Mutational analysis of a nanobody against a bacterial single-stranded DNA-binding protein

A lysine projects from a loop at the edge of a binding site otherwise built largely of β-strands. The site belongs to the target, the single-stranded DNA-binding protein of Prevotella intermedia, and the binder is a nanobody. All structures and binding outcomes here are computational predictions, not assay results.

Target sequence: MLNAEIIGNLGCDAETRVNNGEKFYTFRVASSYKYVNKKTGEIVTETTWVSIVSRFLSEGILQYLKKGTKVFIRGRLEVKPYYGKDGKEHIGVNITANEVELCGGKSEDQNTETTESTNTNNNKIEDSDEPF

Starting nanobody: EVQLVESGGGLVQPGGSLRLSCAASGFTFSPGARAWFRQAPGKEREFVAESFSGGGTKYGASVVGRFTMSRDDSKNTVYLQMNSLRAEDTAVYYCAASTWFTRDGGYYYWGQGTLVTVSS

The two are predicted to dock like this:
Amino acid sequence: MLNAEIIGNLGCDAETRVNNGEKFYTFRVASSYKYVNKKTGEIVTETTWVSIVSRFLSEGILQYLKKGTKVFIRGRLEVKPYYGKDGKEHIGVNITANEVELCGGKSEDQNTETTESTNTNNNKIEDSDEPF
Amino acid sequence: EVQLVESGGGLVQPGGSLRLSCAASGFTFSPGARAWFRQAPGKEREFVAESFSGGGTKYGASVVGRFTMSRDDSKNTVYLQMNSLRAEDTAVYYCAASTWFTRDGGYYYWGQGTLVTVSS
């Protein structure tokens, strides 16, 4: 068994596909890792694109799987070479998802604020994009 | 086990026609795209045609207007009708499939190939 978990943002809207009367959903997620270059002090971002296939999405989640939406994905990982139309070999990073959850930019789109939490002394302030 | 099996290759004279078939089995998710590629001796693999499960077919510039790709989803089979064949169409023809459909499409599964020779 080879599983992976990622957090990232959709690169485009999720697409609904049908095979033999069964629906499945496809999308790509950009998962980024940020760190500070110790020699320059600059923030470095490394991005891995991951292709997602899922059969089990509720309509409540599906309607929000738009470009830019932040998600958590868990599922079976497959890393395979493939050929593109350019005739060249590439490495595919693919997850057959069994869990898809909205993060960050969830269903409260315009009304979501990073205001101070109502629970009193939460030092878990909304995370800024200031990386570590 | 994913398997793609091509058939229909052979020897044909210039100007002639051939029809290639590719049967597929063993997919967990239906591929979003099915395609034909070809490879002539000493050359890189060349895109020939692709068909998306949602409709739409694209052709390589060297074959557009002469080749027609079709599919029979009930048999998990795609076809390549090749007309007006020329010597430069001589190649091993490969059937290919993706595991899912994306904008950039990638072909992970390949048949063993079927040889087409166009010679007088």

Numbering is sequential along each chain, and residues belong to the binder unless assigned to the target. The lysine, target Lys85, initially rests against Phe47, forms a salt bridge with Glu50 and lies near the like-charged Lys58. Each trial is compared with the parent sequence, the best design up to that point.

1. Ser30Asp/Tyr108Ser alters a CDR1 serine that grazes target Asn19 and Phe24, and a CDR3 tyrosine that lies against target Lys80, Pro81, Tyr82 and Gly92 and hydrogen-bonds to target Asn94. Introduced into the parent sequence, the pair produces a loss in predicted binding. No reliable pose emerges. Serine probably cannot cover the ring's surface, although the aspartate may contribute.

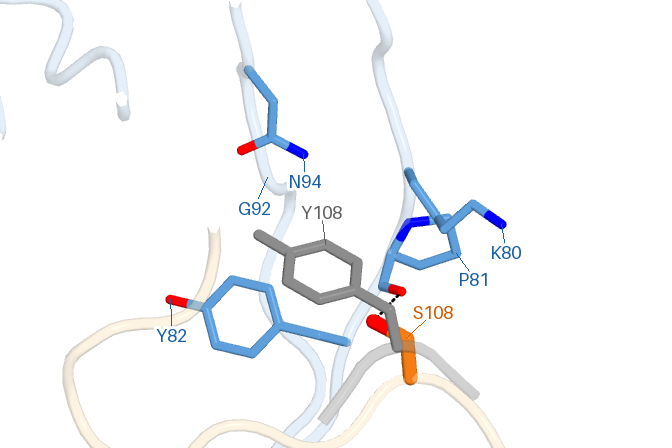
Tyr108Ser beside target Lys80, Pro81, Tyr82 and Asn94, with the old side chain gray, the new one orange and target residues blue. In every panel, a dashed line is a polar contact in that particular model; the description keeps to bonds found in a majority of the models.

2. Thr102Asn/Tyr107Arg changes two CDR3 residues: Thr102 has no stable contact, and Tyr107 shares a backbone hydrogen bond with target Tyr83. With the binder so modified, its predicted affinity falls. The complex cannot be placed with confidence, and since that bond needs no particular side chain, the contacts do not explain the loss.

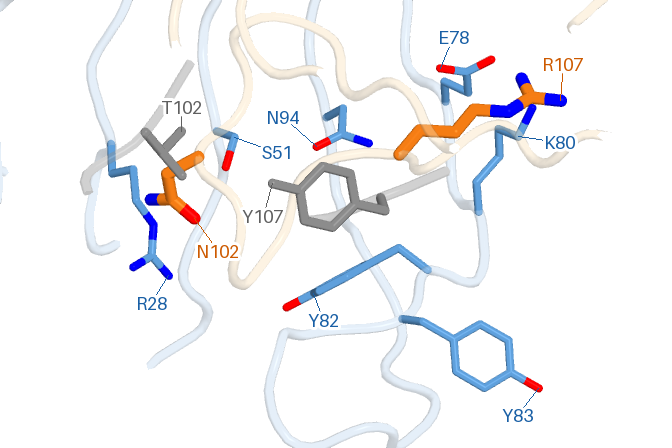
Thr102Asn/Tyr107Arg laid onto the parent's pose, near target Arg28, Ser51, Tyr82 and Tyr83.

3. Gly32Leu/Thr102Pro replaces residues in CDR1 and CDR3 that lack lasting contacts. Here the mutations keep predicted binding about steady, and the parent stands. Leu32 reaches target Arg17, while Pro102 meets target Thr26, Phe27 and Arg28 and bonds through its backbone to target Ser51. These gains may be offset as Phe29 leaves target Phe24 and Arg103 approaches the like-charged target Arg28.

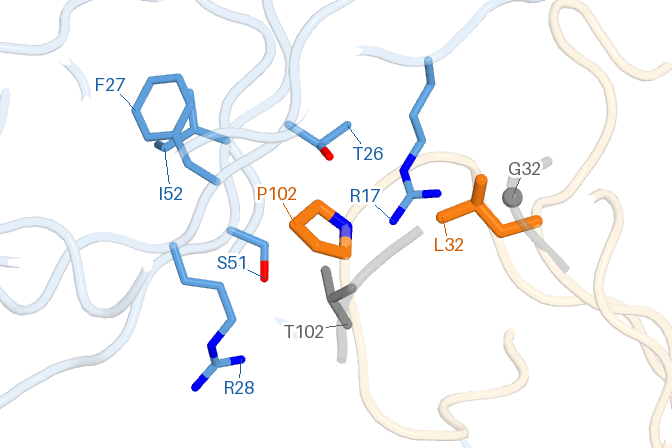
Gly32Leu/Thr102Pro with target Arg17, Thr26, Arg28 and Ser51.

4. Thr102Asp/Tyr107Ser again replaces the unengaged threonine and the tyrosine paired with target Tyr83. The combination produces a loss in computed binding. Its pose is uncertain. The tyrosine may help shape CDR3, or the aspartate may be poorly tolerated.

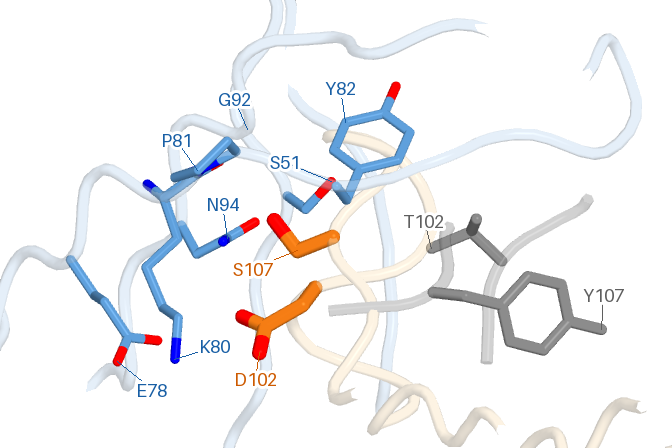
Thr102Asp/Tyr107Ser laid onto the parent's pose, near target Ser51, Glu78, Lys80 and Tyr82.

5. Trp100Phe/Thr102Pro exchanges the same threonine and a CDR3 tryptophan resting on target Thr26 and Val53. Through these mutations predicted affinity rises, and the variant becomes the parent. Phe100 settles among target Ser51, Ile52, Val53, Asn94 and Ile95, Pro102 meets target Tyr82, and the Phe101 backbone bonds to target Arg28 and Ser51. The smaller ring plausibly fits this partly hydrophobic patch better while proline stiffens the loop, but neither effect is isolated.

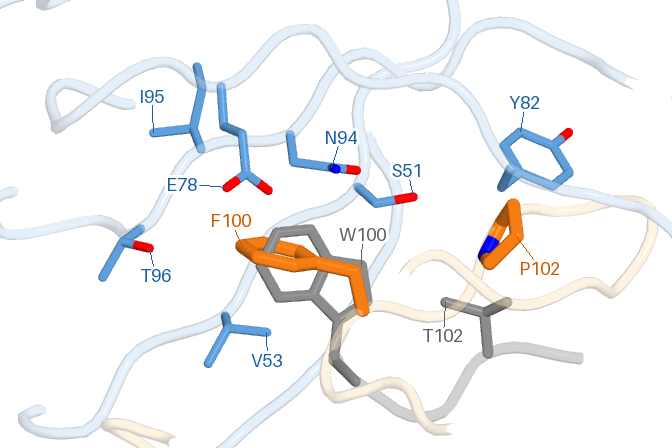
Trp100Phe/Thr102Pro with target Ser51, Val53, Tyr82, Asn94 and Ile95.

6. Ser53Leu/Thr99Pro modifies two marginal contacts, from CDR2 to target Val18 and Asn19 and from CDR3 to target Phe24, Thr26 and Val53. Here the pair sharply lowers predicted binding. No dependable pose remains. Proline restricts the backbone and could misdirect the neighbouring Phe100.

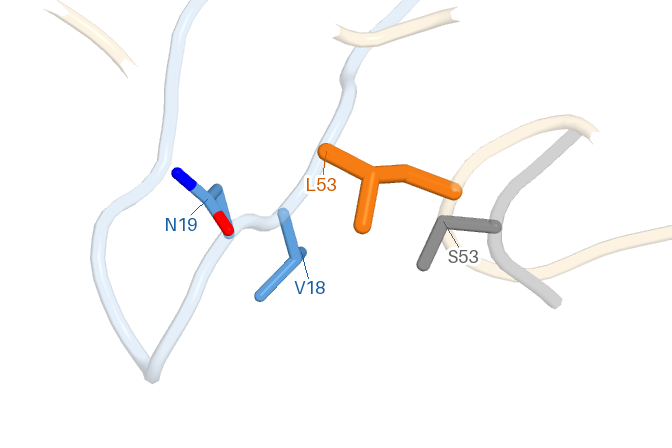
Ser53Leu beside target Val18 and Asn19.

7. Ser53Leu/Phe101Ile replaces that lightly engaged serine and a CDR3 phenylalanine that contacts target Arg17 and Thr26 and makes backbone bonds to target Arg28 and Ser51. Introduced into the parent, it produces a gain in predicted binding and is carried forward. Leu53 only brushes target Arg17, Ile101 keeps just the bond to target Ser51, and Ser30 loses a backbone bond to target Asn19, so the contacts do not explain the gain. Leucine's acceptance does implicate Pro99 in trial 6.

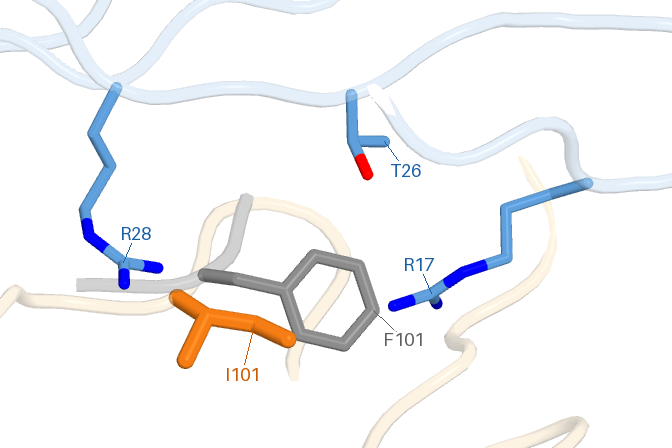
Phe101Ile with target Arg17, Thr26 and Arg28.

8. Thr99Pro/Arg103Glu alters the threonine skirting target Phe24 and Val53 and a CDR3 arginine lying against target Trp49. The binder's modelled affinity falls steeply. Its placement becomes unreliable. Proline is again suspect, though glutamate also forfeits arginine's ability to stack on an aromatic ring.

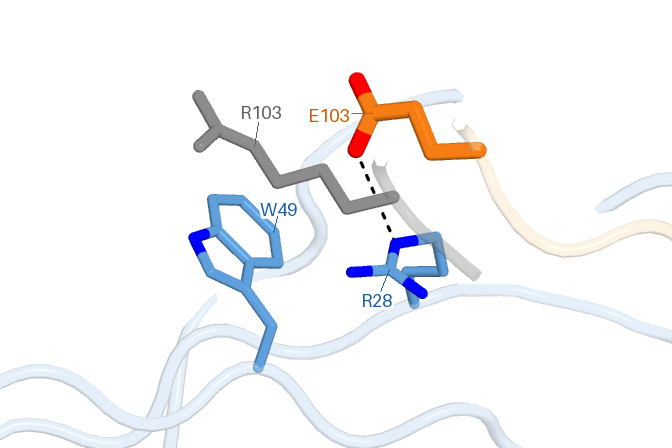
Arg103Glu near target Arg28 and Trp49.

9. Ser30Glu/Gly105Leu enlarges a serine now against target Asn19 and a CDR3 glycine at the fringe of target Tyr82 and Gly84. Here the mutations greatly lower predicted binding. The pose shifts, and both new side chains make only glancing contact. Ile101 gains contact with target Arg28 and Ser51, but Phe29 loses target Thr96 and Phe100 loses target Asn94 and Ile95, suggesting that added bulk unseats both rings.

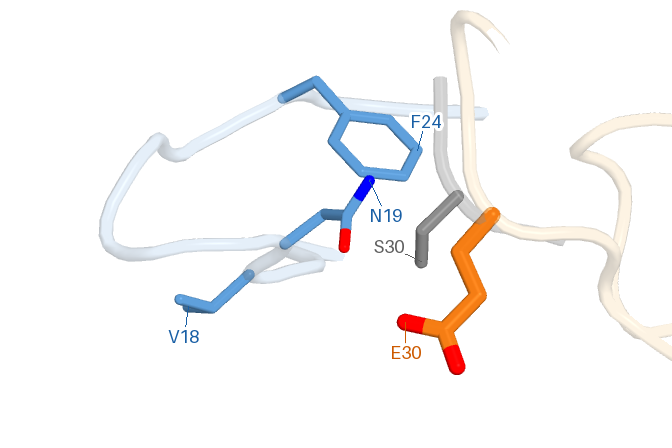
Ser30Glu beside target Val18, Asn19 and Phe24.

10. Ser30Trp/Tyr108Leu replaces the serine at target Asn19 and the tyrosine spanning target Lys80, Pro81, Tyr82, Gly92 and Asn94. The pair produces a large loss in expected binding. No credible pose is found. Leucine lacks both the flat ring and the hydroxyl, and tryptophan may crowd CDR1.

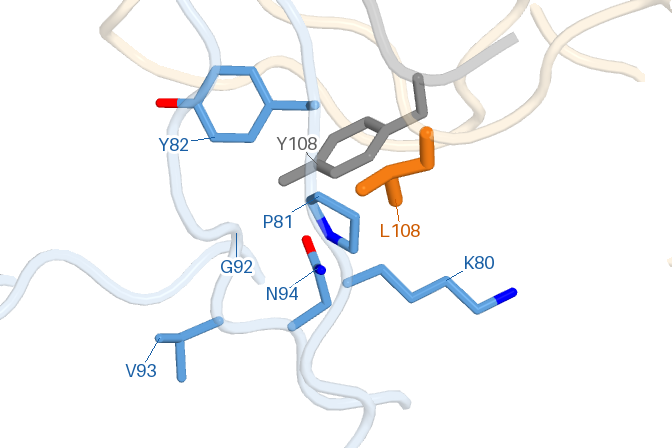
Tyr108Leu with target Lys80, Pro81, Tyr82 and Asn94.

11. Ser30Tyr/Tyr107Ala changes the residues that meet target Asn19 and the backbone of target Tyr83. Through these mutations predicted affinity falls markedly. Yet both interactions persist and Thr99 closes on target Val53, leaving the result unexplained by contacts. The ring at position 107 may matter within the binder itself.

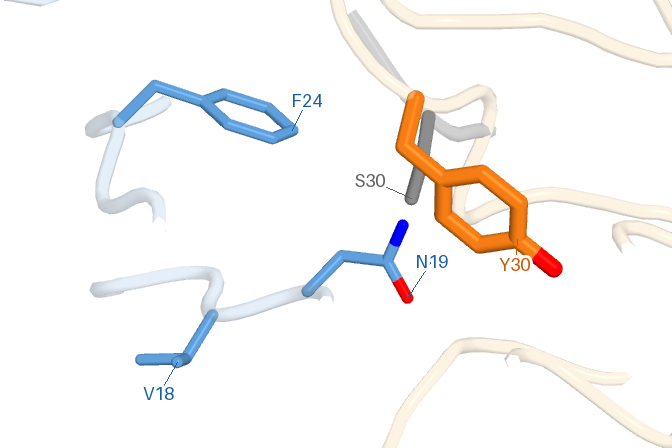
Ser30Tyr beside target Val18, Asn19 and Phe24.

12. Phe29Leu/Tyr107Thr removes a CDR1 ring seated among target Phe24, Val53, Arg55 and Thr96, along with the tyrosine paired with target Tyr83. Here the pair severely lowers computed binding. The pose is unresolved. Leucine may underfill the site, but every variant replacing Tyr107 has also lost ground.

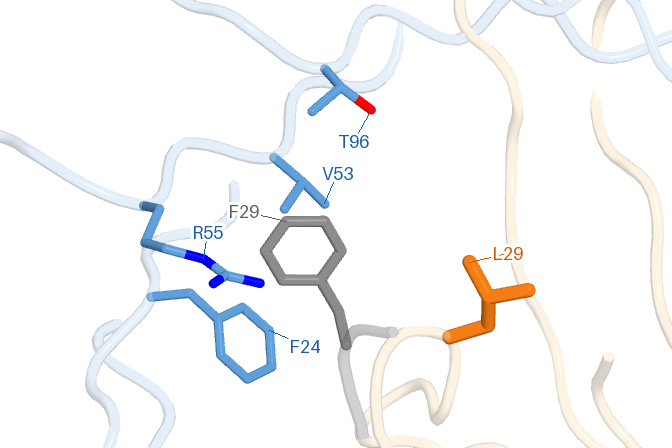
Phe29Leu laid onto the parent's pose, among target Phe24, Val53, Arg55 and Thr96.

13. Ile101Asn/Tyr108Thr substitutes polar residues for the isoleucine whose backbone bonds to target Ser51 and the tyrosine covering target Lys80 to Tyr82. Introduced into the parent, it produces a large loss in predicted binding. The binder finds no convincing position. As with serine and leucine, losing the ring at position 108 is a likely cause.

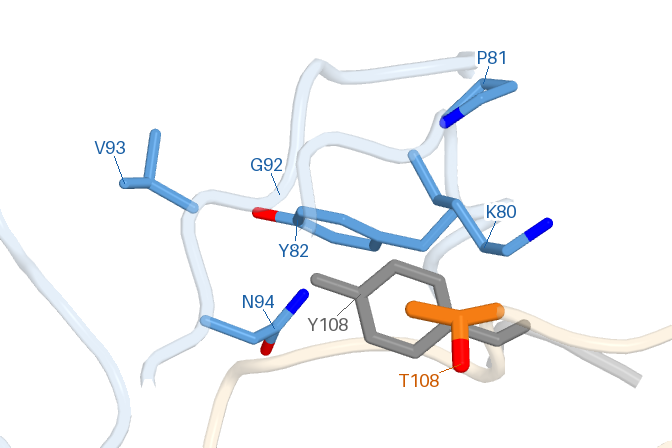
Tyr108Thr with target Lys80, Pro81, Tyr82 and Asn94.

14. Gly105Ile/Tyr109Phe alters the glycine bordering target Tyr82 and Gly84 and a CDR3 tyrosine resting on target Lys80. The modified binder's predicted affinity falls. In a shifted pose, Ile105 meets target Arg28 and Tyr82, Arg103 forms a salt bridge with target Glu15, and Phe109 scarcely reaches target Lys80. Phe29 loses target Val53 and Thr96, and Ser30 loses target Asn19, so bulk at position 105 may again displace CDR1.

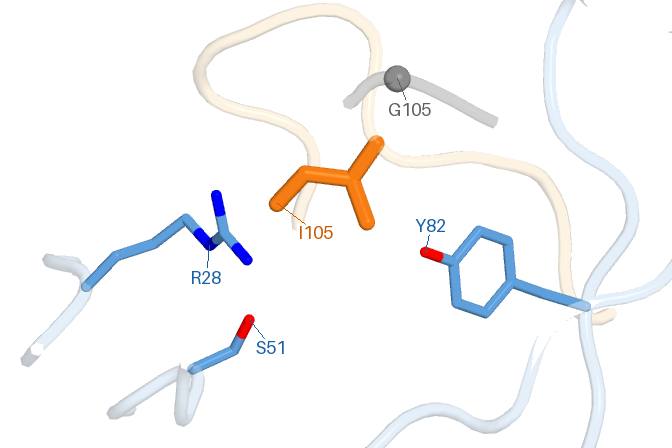
Gly105Ile near target Arg28, Ser51 and Tyr82.

15. Gly32Pro/Asp104Gly replaces a glycine that skims target Arg17 and a CDR3 aspartate hydrogen-bonded to target Tyr82. Here the pair raises predicted binding and is retained. Pro32 nestles against target Arg17 and Phe24, Leu53 reaches target Asn19, and framework Asp73 gains a backbone bond to target Asn20. Gly104 gives up the aspartate's bond and only grazes target Lys85. Proline may brace CDR1 while glycine relaxes CDR3, though their contributions cannot be separated.

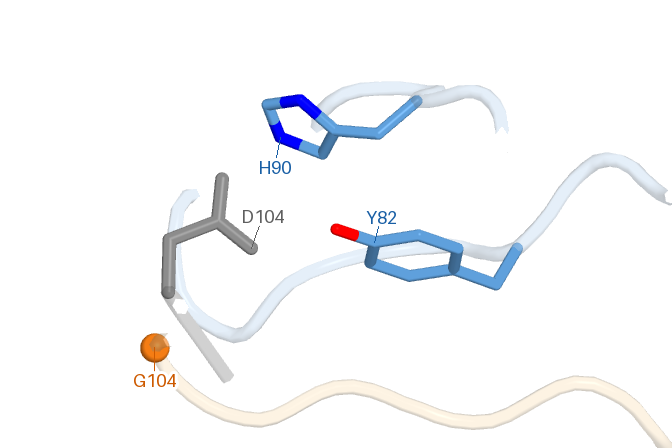
Asp104Gly near target Tyr82 and His90.

The best design carries Gly32Pro/Ser53Leu/Trp100Phe/Phe101Ile/Thr102Pro/Asp104Gly. It is predicted to bind far better than the starting nanobody, with moderate confidence in the modelled interface.

Final nanobody: EVQLVESGGGLVQPGGSLRLSCAASGFTFSPPARAWFRQAPGKEREFVAESFLGGGTKYGASVVGRFTMSRDDSKNTVYLQMNSLRAEDTAVYYCAASTFIPRGGGYYYWGQGTLVTVSS

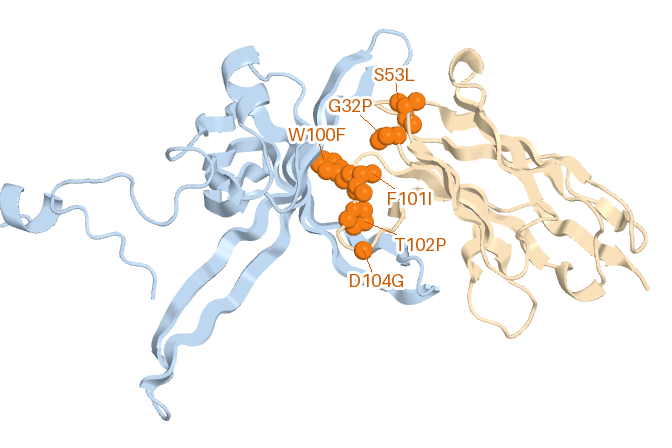
The final complex, with the target pale blue, the binder pale orange and side chains differing from the start as orange spheres.

The predictions favor an interface carried by three aromatic side chains: Phe29 among target Phe24, Val53, Arg55 and Thr96; Phe100 between target Ser51 to Val53 and Asn94 to Ile95; and Tyr108 across target Lys80 to Tyr82, hydrogen-bonded to target Asn94. Backbone bonds from Ile101 to target Arg28 and Ser51, and from Tyr107 to target Tyr83, support them, while Glu50 supplies an acidic partner for target Lys85. The favored combination also has prolines at positions 32 and 102, leucine at 53 and glycine at 104. Because mutations came in pairs, the cautions are inferences: avoid proline at 99, larger or acidic residues at 30, bulk at 105, and loss of the rings at 29, 107 and 108.